Editing a minibinder against an ORC1/DEAH AAA+ ATPase domain-containing protein

The target was an ORC1/DEAH AAA+ ATPase domain-containing protein from Pseudomonadota.

Target sequence: MKLQYVETSNHARFMAGVGAVENRGSREACILLLNGEPGTGKSCTVDNWGSKRNAVYLEGMPGMSSAFVRDYLADQTGVVATSKFAQYKELVSHFQESRQPIILDEAHHGLPNKAECIEYLRRIAEQANVILVLVCHSSERHRFGKSHVAHIATRITAAPELKEASEADCGVYLNTLCEVAVDAGIVKAVHSQTGGRYRLISNACRTLEAIAQKKGATALAAADVKGVRLCEDAMAALRKGA

Starting binder: SRQERLAEEIEAEILRVIAESGGRSKNPLIRAQPTSEEPKELYYIVAAPLHRQGYNFELELKEPV

Predicted starting complex, target first:
């Protein structure tokens, strides 16, 4: 299986959100809230964009303090300062020069204490005129719209939601990553068996490559995999048992 | 595969440069010239998990001539 970022419809959804923030009429509305269910590729999508822009990453953690966020940003940027005020000023100056976006994954962990952690990041991003990307599960998205965090909610310009692969997305994904050529019948079979879950599509890709290796083939057709289970959905057994 | 071995080599080079510049908290500039075999996309794929682990570095990727 090839190592490559795949530009599915989710890439287009994310990039439309980035475009909305970049073209915003209000400088203060610098937030992009990327959300989706597990397995929709939130991390892969934001990582591809962030690595190309040398973004500063933070992972949200339970009990995360604003002091941790300040010290982490200072460490990540090489800022050394003698006071909290000087540290803030140096961080703003750093991001103004570098143009680095800021990414907070698991961003719902930044919501406690009236979103103090996110507010610190937002102030820096706004003053530096860079994008702040918040990443969360779709189950947590509603928490960013609550009245007690309106100072964050009003600054969210876009909230793109990533989705499971369509059949067309599955085709693009397989054609990009699979070491062997596959036909439309295989794409349909993979999509049907996986329900569009990218982790399962990846597993099916590896299975297809193993089948082709055994046959000494560089291409497979639907007939080559008729009746073959291309992936196992381990969670299907748990759902049946529930 | 060949891409996986190349990715491991890129990762090792990045970590080597970081170590030589004084460790994880430094922010060295790592210059490379991608090729058809080591494209820019492979560098970004390798870089992202390292950045998530808190390694500091910048990539300056020059276009092949």
């Amino acid at each position: 299986m090839k190592l490559q970022y795949v530009e599915t419809s989710n890439h287009a959804r994310f990039m439309a959100g980035v475009g909305a923030v970049e073209n915003r009429g209000s400088r203060e509305a610098c937030i992009l809230l990327l959300n989706g269910e597990p397995g929709t590729g939130k991390s892969c999508t934001v990582d591809n964009w962030g690595s190309k822009r040398n973004a500063v990453y933070l992972e949200g953690m339970p009990g995360m303090s604003s002091a941790f966020v300040r010290d982490y940003l200072a460490d990540q940027t090489g800022v050394v300062a003698t006071s909290k005020f000087a540290q803030y000023k140096e961080l703003v100056s750093h991001f103004q020069e570098s143009r680095q976006p800021i990414i907070l994954d698991e961003a719902h962990h930044g919501l406690p204490n009236k979103a103090e952690c996110i507010e610190y990041l937002r102030r820096i991003a706004e003053q530096a005129n860079v994008i702040l990307v918040l990443v969360c599960h779709s189950s947590e998205r509603h928490r960013f719209g609550k009245s007690h965090v309106a100072h964050i909610a009003t600054r969210i310009t876009a909230a793109p939601e990533l989705k499971e692969a369509s059949e067309a997305d599955c085709g693009v994904y397989l054609n990009t990553l699979c070491e062997v050529a596959v036909d439309a019948g295989i794409v349909k079979a993979v999509h049907s068996q996986t329900g569009g879950r990218y982790r399962l599509i990846s597993n099916a890709c590896r299975t297809l490559e193993a089948i082709a290796q055994k046959k000494g083939a560089t291409a497979l057709a639907a007939a080559d995999v008729k009746g073959v289970r291309l992936c196992e959905d381990a969670m299907a057994a748990l759902r049946k048992g529930a | 595969s060949r891409q996986e071995r190349l990715a491991e080599e890129i990762e090792a080079e990045i970590l080597r440069v970081i170590a030589e510049s004084g460790g994880r908290s430094k922010n060295p500039l790592i210059r490379a010239q991608p090729t058809s075999e080591e494209p820019k996309e492979l560098y970004y794929i390798v870089a992202a998990p390292l950045h998530r682990q808190g390694y500091n570095f910048e990539l300056e990727l020059k276009e092949p001539v």

Every structure and outcome here came from computational prediction, with nothing measured in an assay.

The first candidate put glycine in place of binder Ser25, a loop residue that grazed target Asp75, and arginine in place of His51, which lay against target Tyr57 from the second helix. It ranked higher and became the working design. Gly25 formed a backbone-to-backbone hydrogen bond with target Gly78, and Arg51 hydrogen-bonded to target Asn54. The backbones of binder Ala48 and Leu59 also gained bonds to target Ser51 and Asn54, respectively. Glycine's flexibility and arginine's polar reach may both have helped.

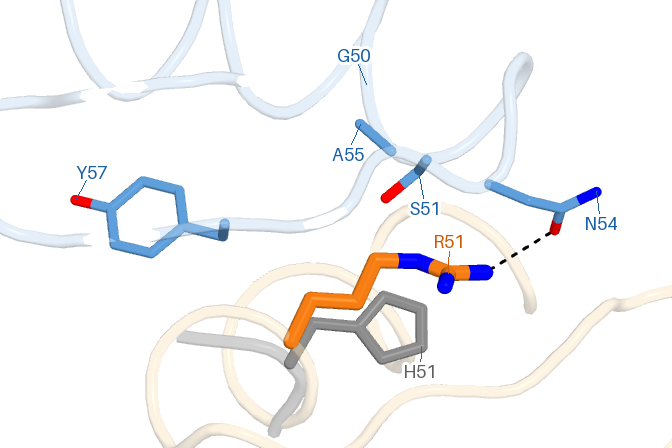
Arginine in place of binder His51 near target Ser51, Asn54 and Tyr57, with the old side chain gray, the new one orange and target residues blue. Here and below, any dashes link polar atoms that lie close in one sampled model; the text counts only contacts that most of the models share.

Next, isoleucine went in place of both Gln3 and Gly25. Gln3, in the first helix, had touched target Leu3 and hydrogen-bonded to its backbone, while Gly25 had bonded to target Gly78. The pair was expected to reduce affinity. Ile3 still touched Leu3, but its side chain could not hydrogen-bond, and Ile25 found no lasting partner. Binder Ala48 also lost its bond. A new contact between binder Lys26 and target Gly78 apparently did not make up for these losses.

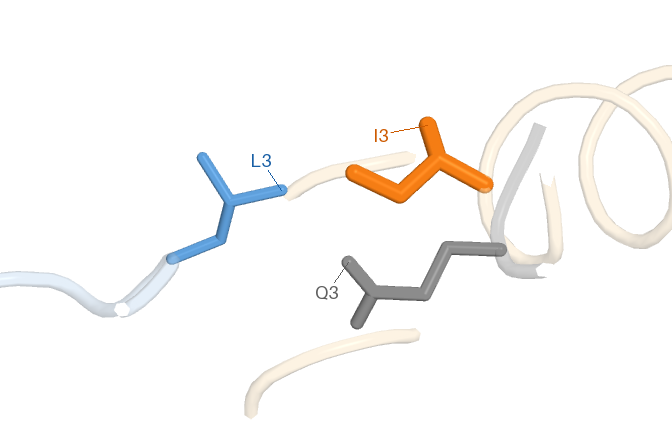
Isoleucine in place of binder Gln3 beside target Leu3, with the old binder laid onto the new pose.

The third candidate carried arginine in place of Glu9, a first-helix residue with no stable target contact, and phenylalanine in place of Glu58, which met target Asn54 from the second strand. This was a far better predicted binder, and both edits entered the working design. Phe58 rested against target Asn54, Ser98 and Gln100, while Arg9 remained without a partner. Binder Asn27 gained a hydrogen bond to the backbone of target Thr77, although binder Gly25 and Asn56 lost their bonds to the target backbone. The ring's broader packing seemed the likeliest explanation, but a contribution from the charge changes could not be excluded.

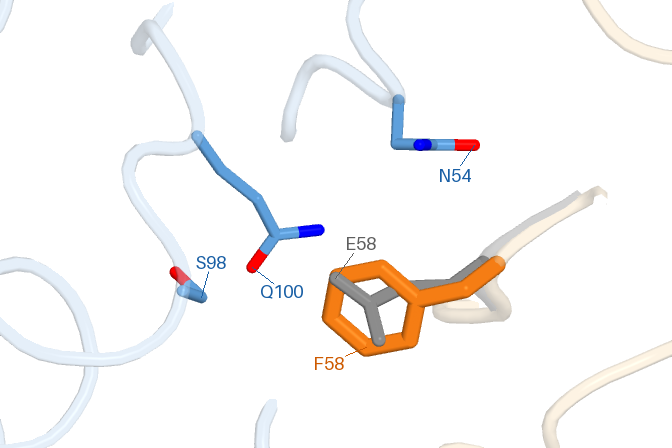
Phenylalanine in place of binder Glu58, with target Asn54, Ser98 and Gln100.

Isoleucine in place of Gly25 was then paired with leucine in place of Tyr44. The glycine now only skimmed target Asp75 through Gly78, and the second-helix tyrosine lay against target Ser51 and Lys52. The candidate ranked far lower. Leu44 kept those contacts and the backbone hydrogen bond to Ser51, but Ile25 made no steady contact, and binder Arg24 lost its salt bridge to target Asp75. A branched residue may have disturbed the loop, and leucine may have covered the surface less well than a ring.

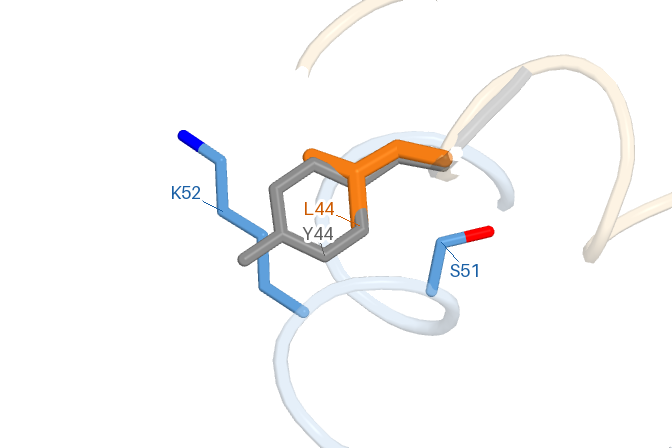
Leucine in place of binder Tyr44, beside target Ser51 and Lys52.

The fifth candidate had leucine in place of Arg24, the loop's partner for target Asp75, and proline in place of Arg51, which touched target Asn54 and Tyr57. The combination was computed to be strongly unfavorable. No reliable pose emerged, so new contacts could not be read. Leucine could not form a salt bridge, and proline, lacking a backbone amide hydrogen, may have disrupted the second helix.

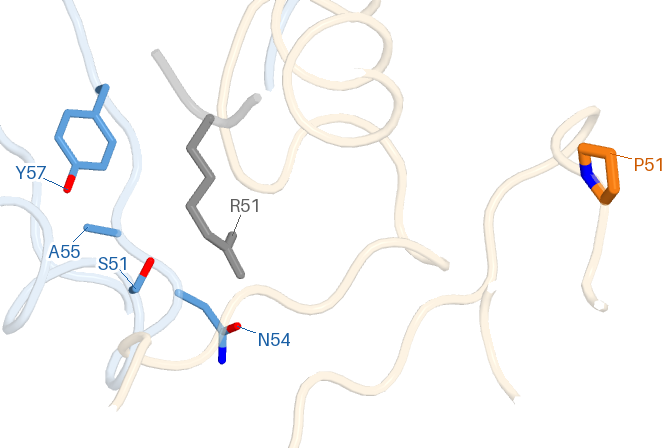
Proline in place of binder Arg51, laid onto the earlier design's pose near target Asn54 and Tyr57.

Leucine in place of Asn27 came with arginine in place of Phe58. The loop asparagine had bonded to the backbone of target Thr77, and the ring had covered target Asn54, Ser98 and Gln100. The result was a poorer predicted binder. Leu27 touched target Gln100 instead, Arg58 kept only Asn54, and binder Arg24 lost its salt bridge. Losing a polar loop anchor and losing the ring's flat surface were both plausible causes.

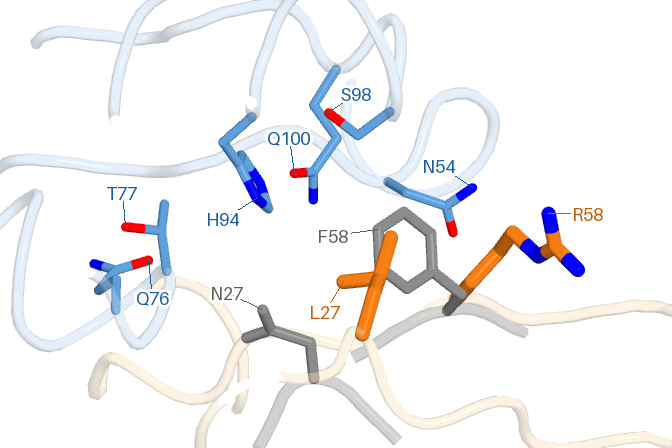
Arginine in place of binder Phe58 and leucine in place of Asn27, with target Asn54, Thr77, Ser98 and Gln100.

The seventh candidate put glutamine in place of Arg24, which paired with target Asp75, and histidine in place of Gly25, which brushed the same stretch of the target. It ranked lower than the working design. Gln24 had no stable partner, His25 made only glancing contact, and binder Asn27 lost its bond to target Thr77. Binder Arg52, Gly54 and Asn56 gained hydrogen bonds, but these seemingly counted for less than the loop's original attachments.

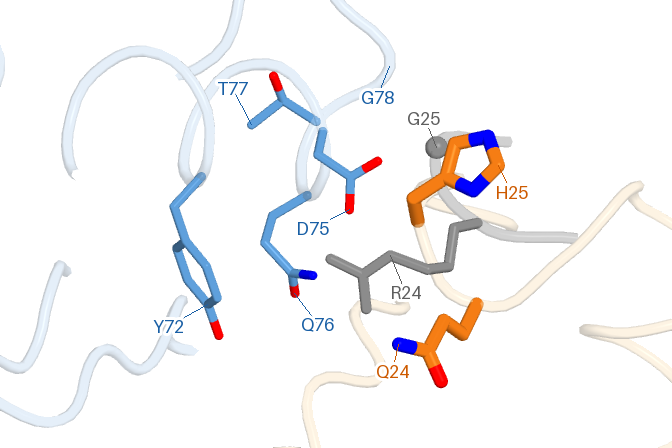
Histidine in place of binder Gly25 and glutamine in place of Arg24, near target Asp75 through Gly78.

Arginine in place of Tyr44, which lay on target Ser51 and Lys52, was tried with serine in place of Phe57, a loop residue that scarcely reached target Asn54. These edits were expected to reduce affinity sharply, and the binder could not be placed with confidence. Arginine may have been repelled by target Lys52, or Phe57 may have supported the binder's own fold, but no contacts were available to test either idea.

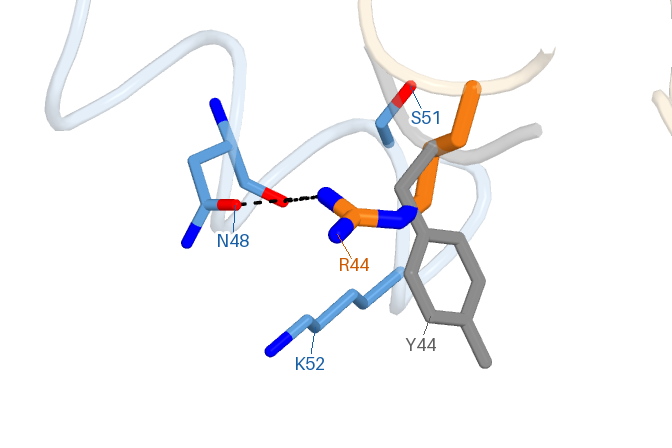
Arginine in place of binder Tyr44, with target Asn48, Ser51 and Lys52.

The ninth candidate used glutamate in place of Gly25, lightly touching target Asp75 through Gly78, and glutamine in place of Phe58, which spanned target Asn54, Ser98 and Gln100. It was a much poorer predicted binder. Gln58 retained only Asn54, and Glu25 found no steady partner. Binder Lys26 and Asn27 picked up packing contacts, but the Arg24 salt bridge and Asn27 hydrogen bond disappeared. An acid near target Asp75 may have displaced the loop, compounding the loss of the ring.

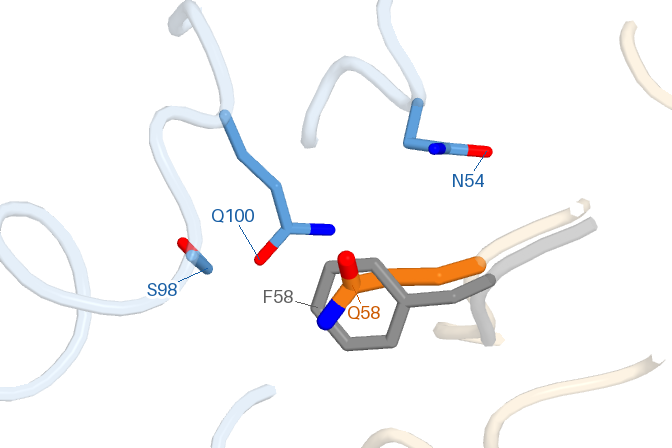
Glutamine in place of binder Phe58, with target Asn54, Ser98 and Gln100.

Then came asparagine in place of Ala48, which touched target Asp47 from the second helix, and histidine in place of Asn56, a loop residue that lay on target Gln76 and bonded to target Gln100. This candidate ranked far lower. Asn48 gained a hydrogen bond to target Ser51, and His56 bonded to Gln76 instead of Gln100. Meanwhile, binder Arg24 and Asn27 lost their polar links, and binder Phe58 left target Ser98. The larger side chains perhaps won their local bonds by shifting the rest of the interface.

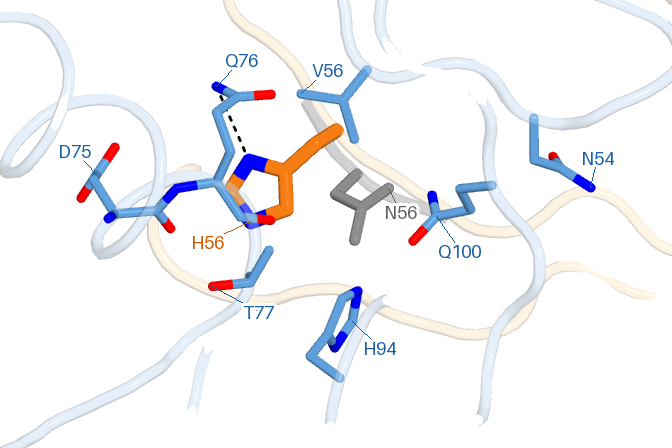
Histidine in place of binder Asn56, near target Gln76, Thr77 and Gln100.

The eleventh candidate placed threonine in place of Asn27, which bonded to the backbone of target Thr77, and tryptophan in place of Asn56, the partner of target Gln76 and Gln100. It was computed to be highly unfavorable. Thr27 preserved the backbone bond, whereas Trp56 lay against Gln76 and Thr77 without bonding to Gln100. Binder Arg51 also slipped off target Tyr57. As with histidine, a ring at position 56 may have fitted poorly, although neither ring was tested alone.

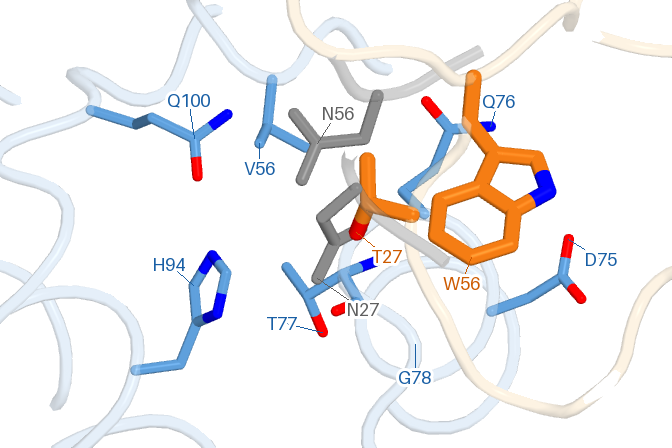
Tryptophan in place of binder Asn56 and threonine in place of Asn27, with target Gln76, Thr77 and Gln100.

Tyrosine in place of Glu4, a first-helix residue grazing target Leu3, was combined with isoleucine in place of Asn27, the link to target Thr77. The edits were expected to reduce affinity. Tyr4 still hardly reached Leu3. Ile27 nestled against target Thr77 and His94 without the hydrogen bond, and binder Arg24 lost its salt bridge. Together with the leucine variant, this suggested that nonpolar packing held the loop less well than a hydrogen bond.

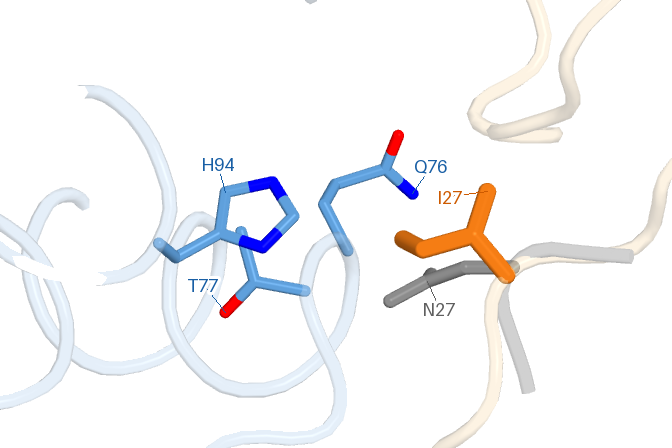
Isoleucine in place of binder Asn27, beside target Gln76, Thr77 and His94.

The thirteenth candidate repeated tyrosine in place of Glu4, at the fringe of target Leu3, and added phenylalanine in place of Leu42, which met Leu3 from the second helix. Its rank was essentially unchanged, and neither edit was kept. Both rings touched Leu3, while binder Gln3 stopped packing against it. The candidate may simply have traded one contact for another.

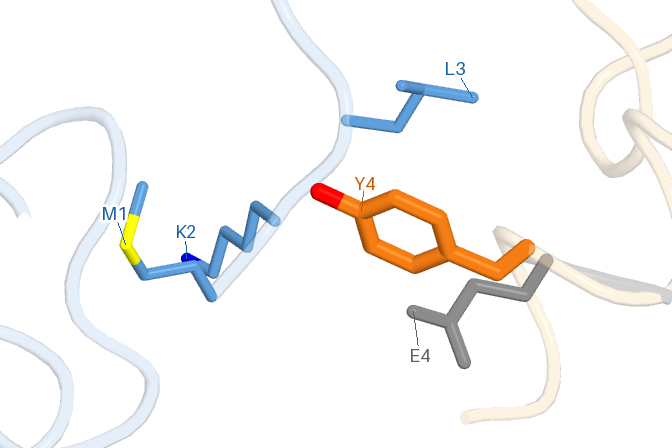
Tyrosine in place of binder Glu4, near target Met1, Lys2 and Leu3.

Phenylalanine in place of Arg24, the partner of target Asp75, was next joined by lysine in place of Leu59, whose backbone bonded to target Asn54 from the second strand. This made a far poorer predicted binder, with no dependable pose. Phenylalanine could not supply the lost charge. Lysine could in principle have kept a backbone bond, so any harm there may have come from losing leucine's nonpolar packing.

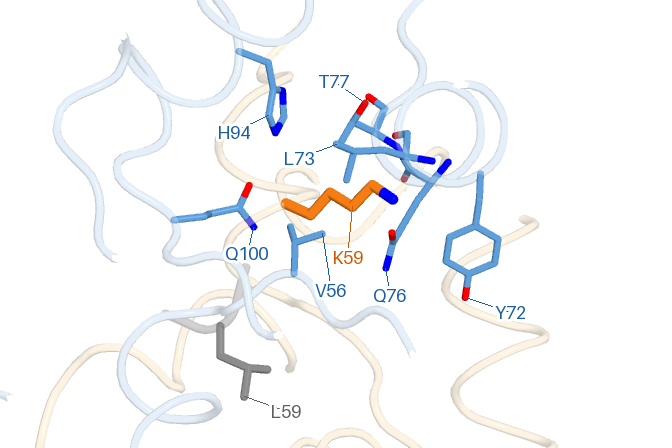
Lysine in place of binder Leu59, laid onto the earlier design's pose near target Val56, Gln76 and Gln100.

The fifteenth candidate put serine in place of both Gly25, which skimmed target Asp75 through Gly78, and Tyr44, which leaned on target Ser51 and Lys52. A large reduction in affinity was predicted. Ser44 kept the backbone bond to Ser51 but lost the packing. Ser25 had no lasting contact, and binder Asn27 let go of target Thr77. Serine was probably too small to replace the ring, and it may also have restricted a loop shape that glycine allowed.

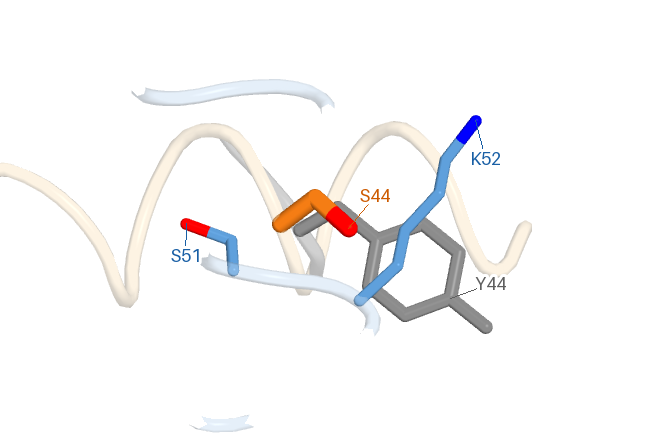
Serine in place of binder Tyr44, beside target Ser51 and Lys52.

Isoleucine in place of Ala48, which touched target Asp47, was paired with methionine in place of Arg51, which bonded to target Asn54 and lay on target Tyr57. The candidate ranked lower. Ile48 kept Asp47, and Met51 spread over target Asp47, Gly50, Ala55 and Tyr57 but left Asn54. Binder Leu59 also lost its bond to Asn54, and binder Arg24 its salt bridge. Wider packing, even with new hydrogen bonds from binder Arg52 and Asn56, apparently could not replace those links.

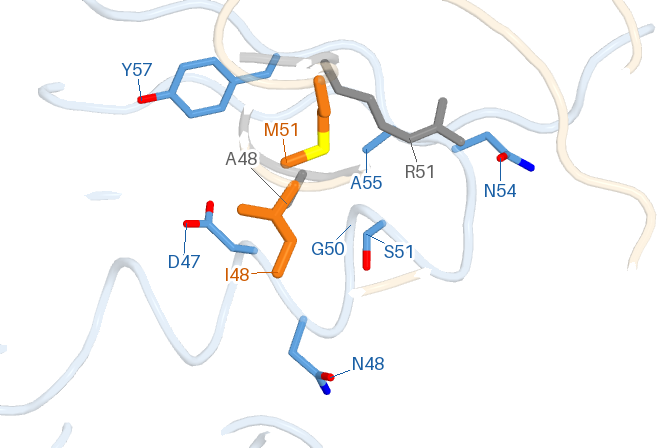
Methionine in place of binder Arg51 and isoleucine in place of Ala48, with target Asp47, Gly50, Asn54, Ala55 and Tyr57.

The best design overall was the third candidate, carrying glycine in place of Ser25, arginine in place of both His51 and Glu9, and phenylalanine in place of Glu58. It ranked far higher than the start, and its interface was predicted with confidence.

Final binder: SRQERLAERIEAEILRVIAESGGRGKNPLIRAQPTSEEPKELYYIVAAPLRRQGYNFFLELKEPV

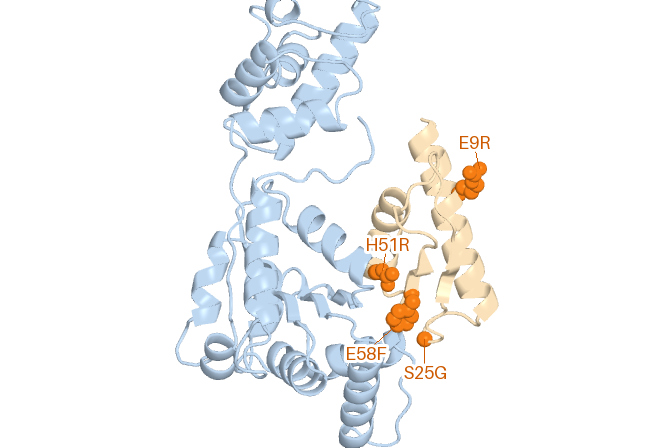
The whole final complex, with the target pale blue, the binder pale orange and side chains that differ from the start as orange spheres.

The predictions favored an interface built around the binder's second helix. Its Arg52, never edited, formed salt bridges with target Asp47, Glu59 and Asp105. Nearby, the preferred binder residues were aromatic Tyr44 against target Ser51 and Lys52, small Ala48 against target Asp47, and long, polar Arg51 reaching target Asn54. Binder Gln3, Leu42 and Ile45 gathered around target Leu3, where added rings brought no computed gain. On the second strand, the predictions favored the Phe58 ring across target Asn54, Ser98 and Gln100, with Leu59 bonding to Asn54 through its backbone. In the binder's loops, they favored positive Arg24 for target Asp75, flexible Gly25, and compact hydrogen-bonding asparagines at 27 and 56 for target Thr77 and Gln100.

Because edits came in pairs, these preferences remained inferences. The predictions argued against proline in the second helix, added bulk at binder positions 25, 48 and 56, removal of the rings at 44 and 58, and nonpolar replacements for the polar anchors. New contacts did not rescue any candidate that lost the loop's hold on target Asp75 or Thr77.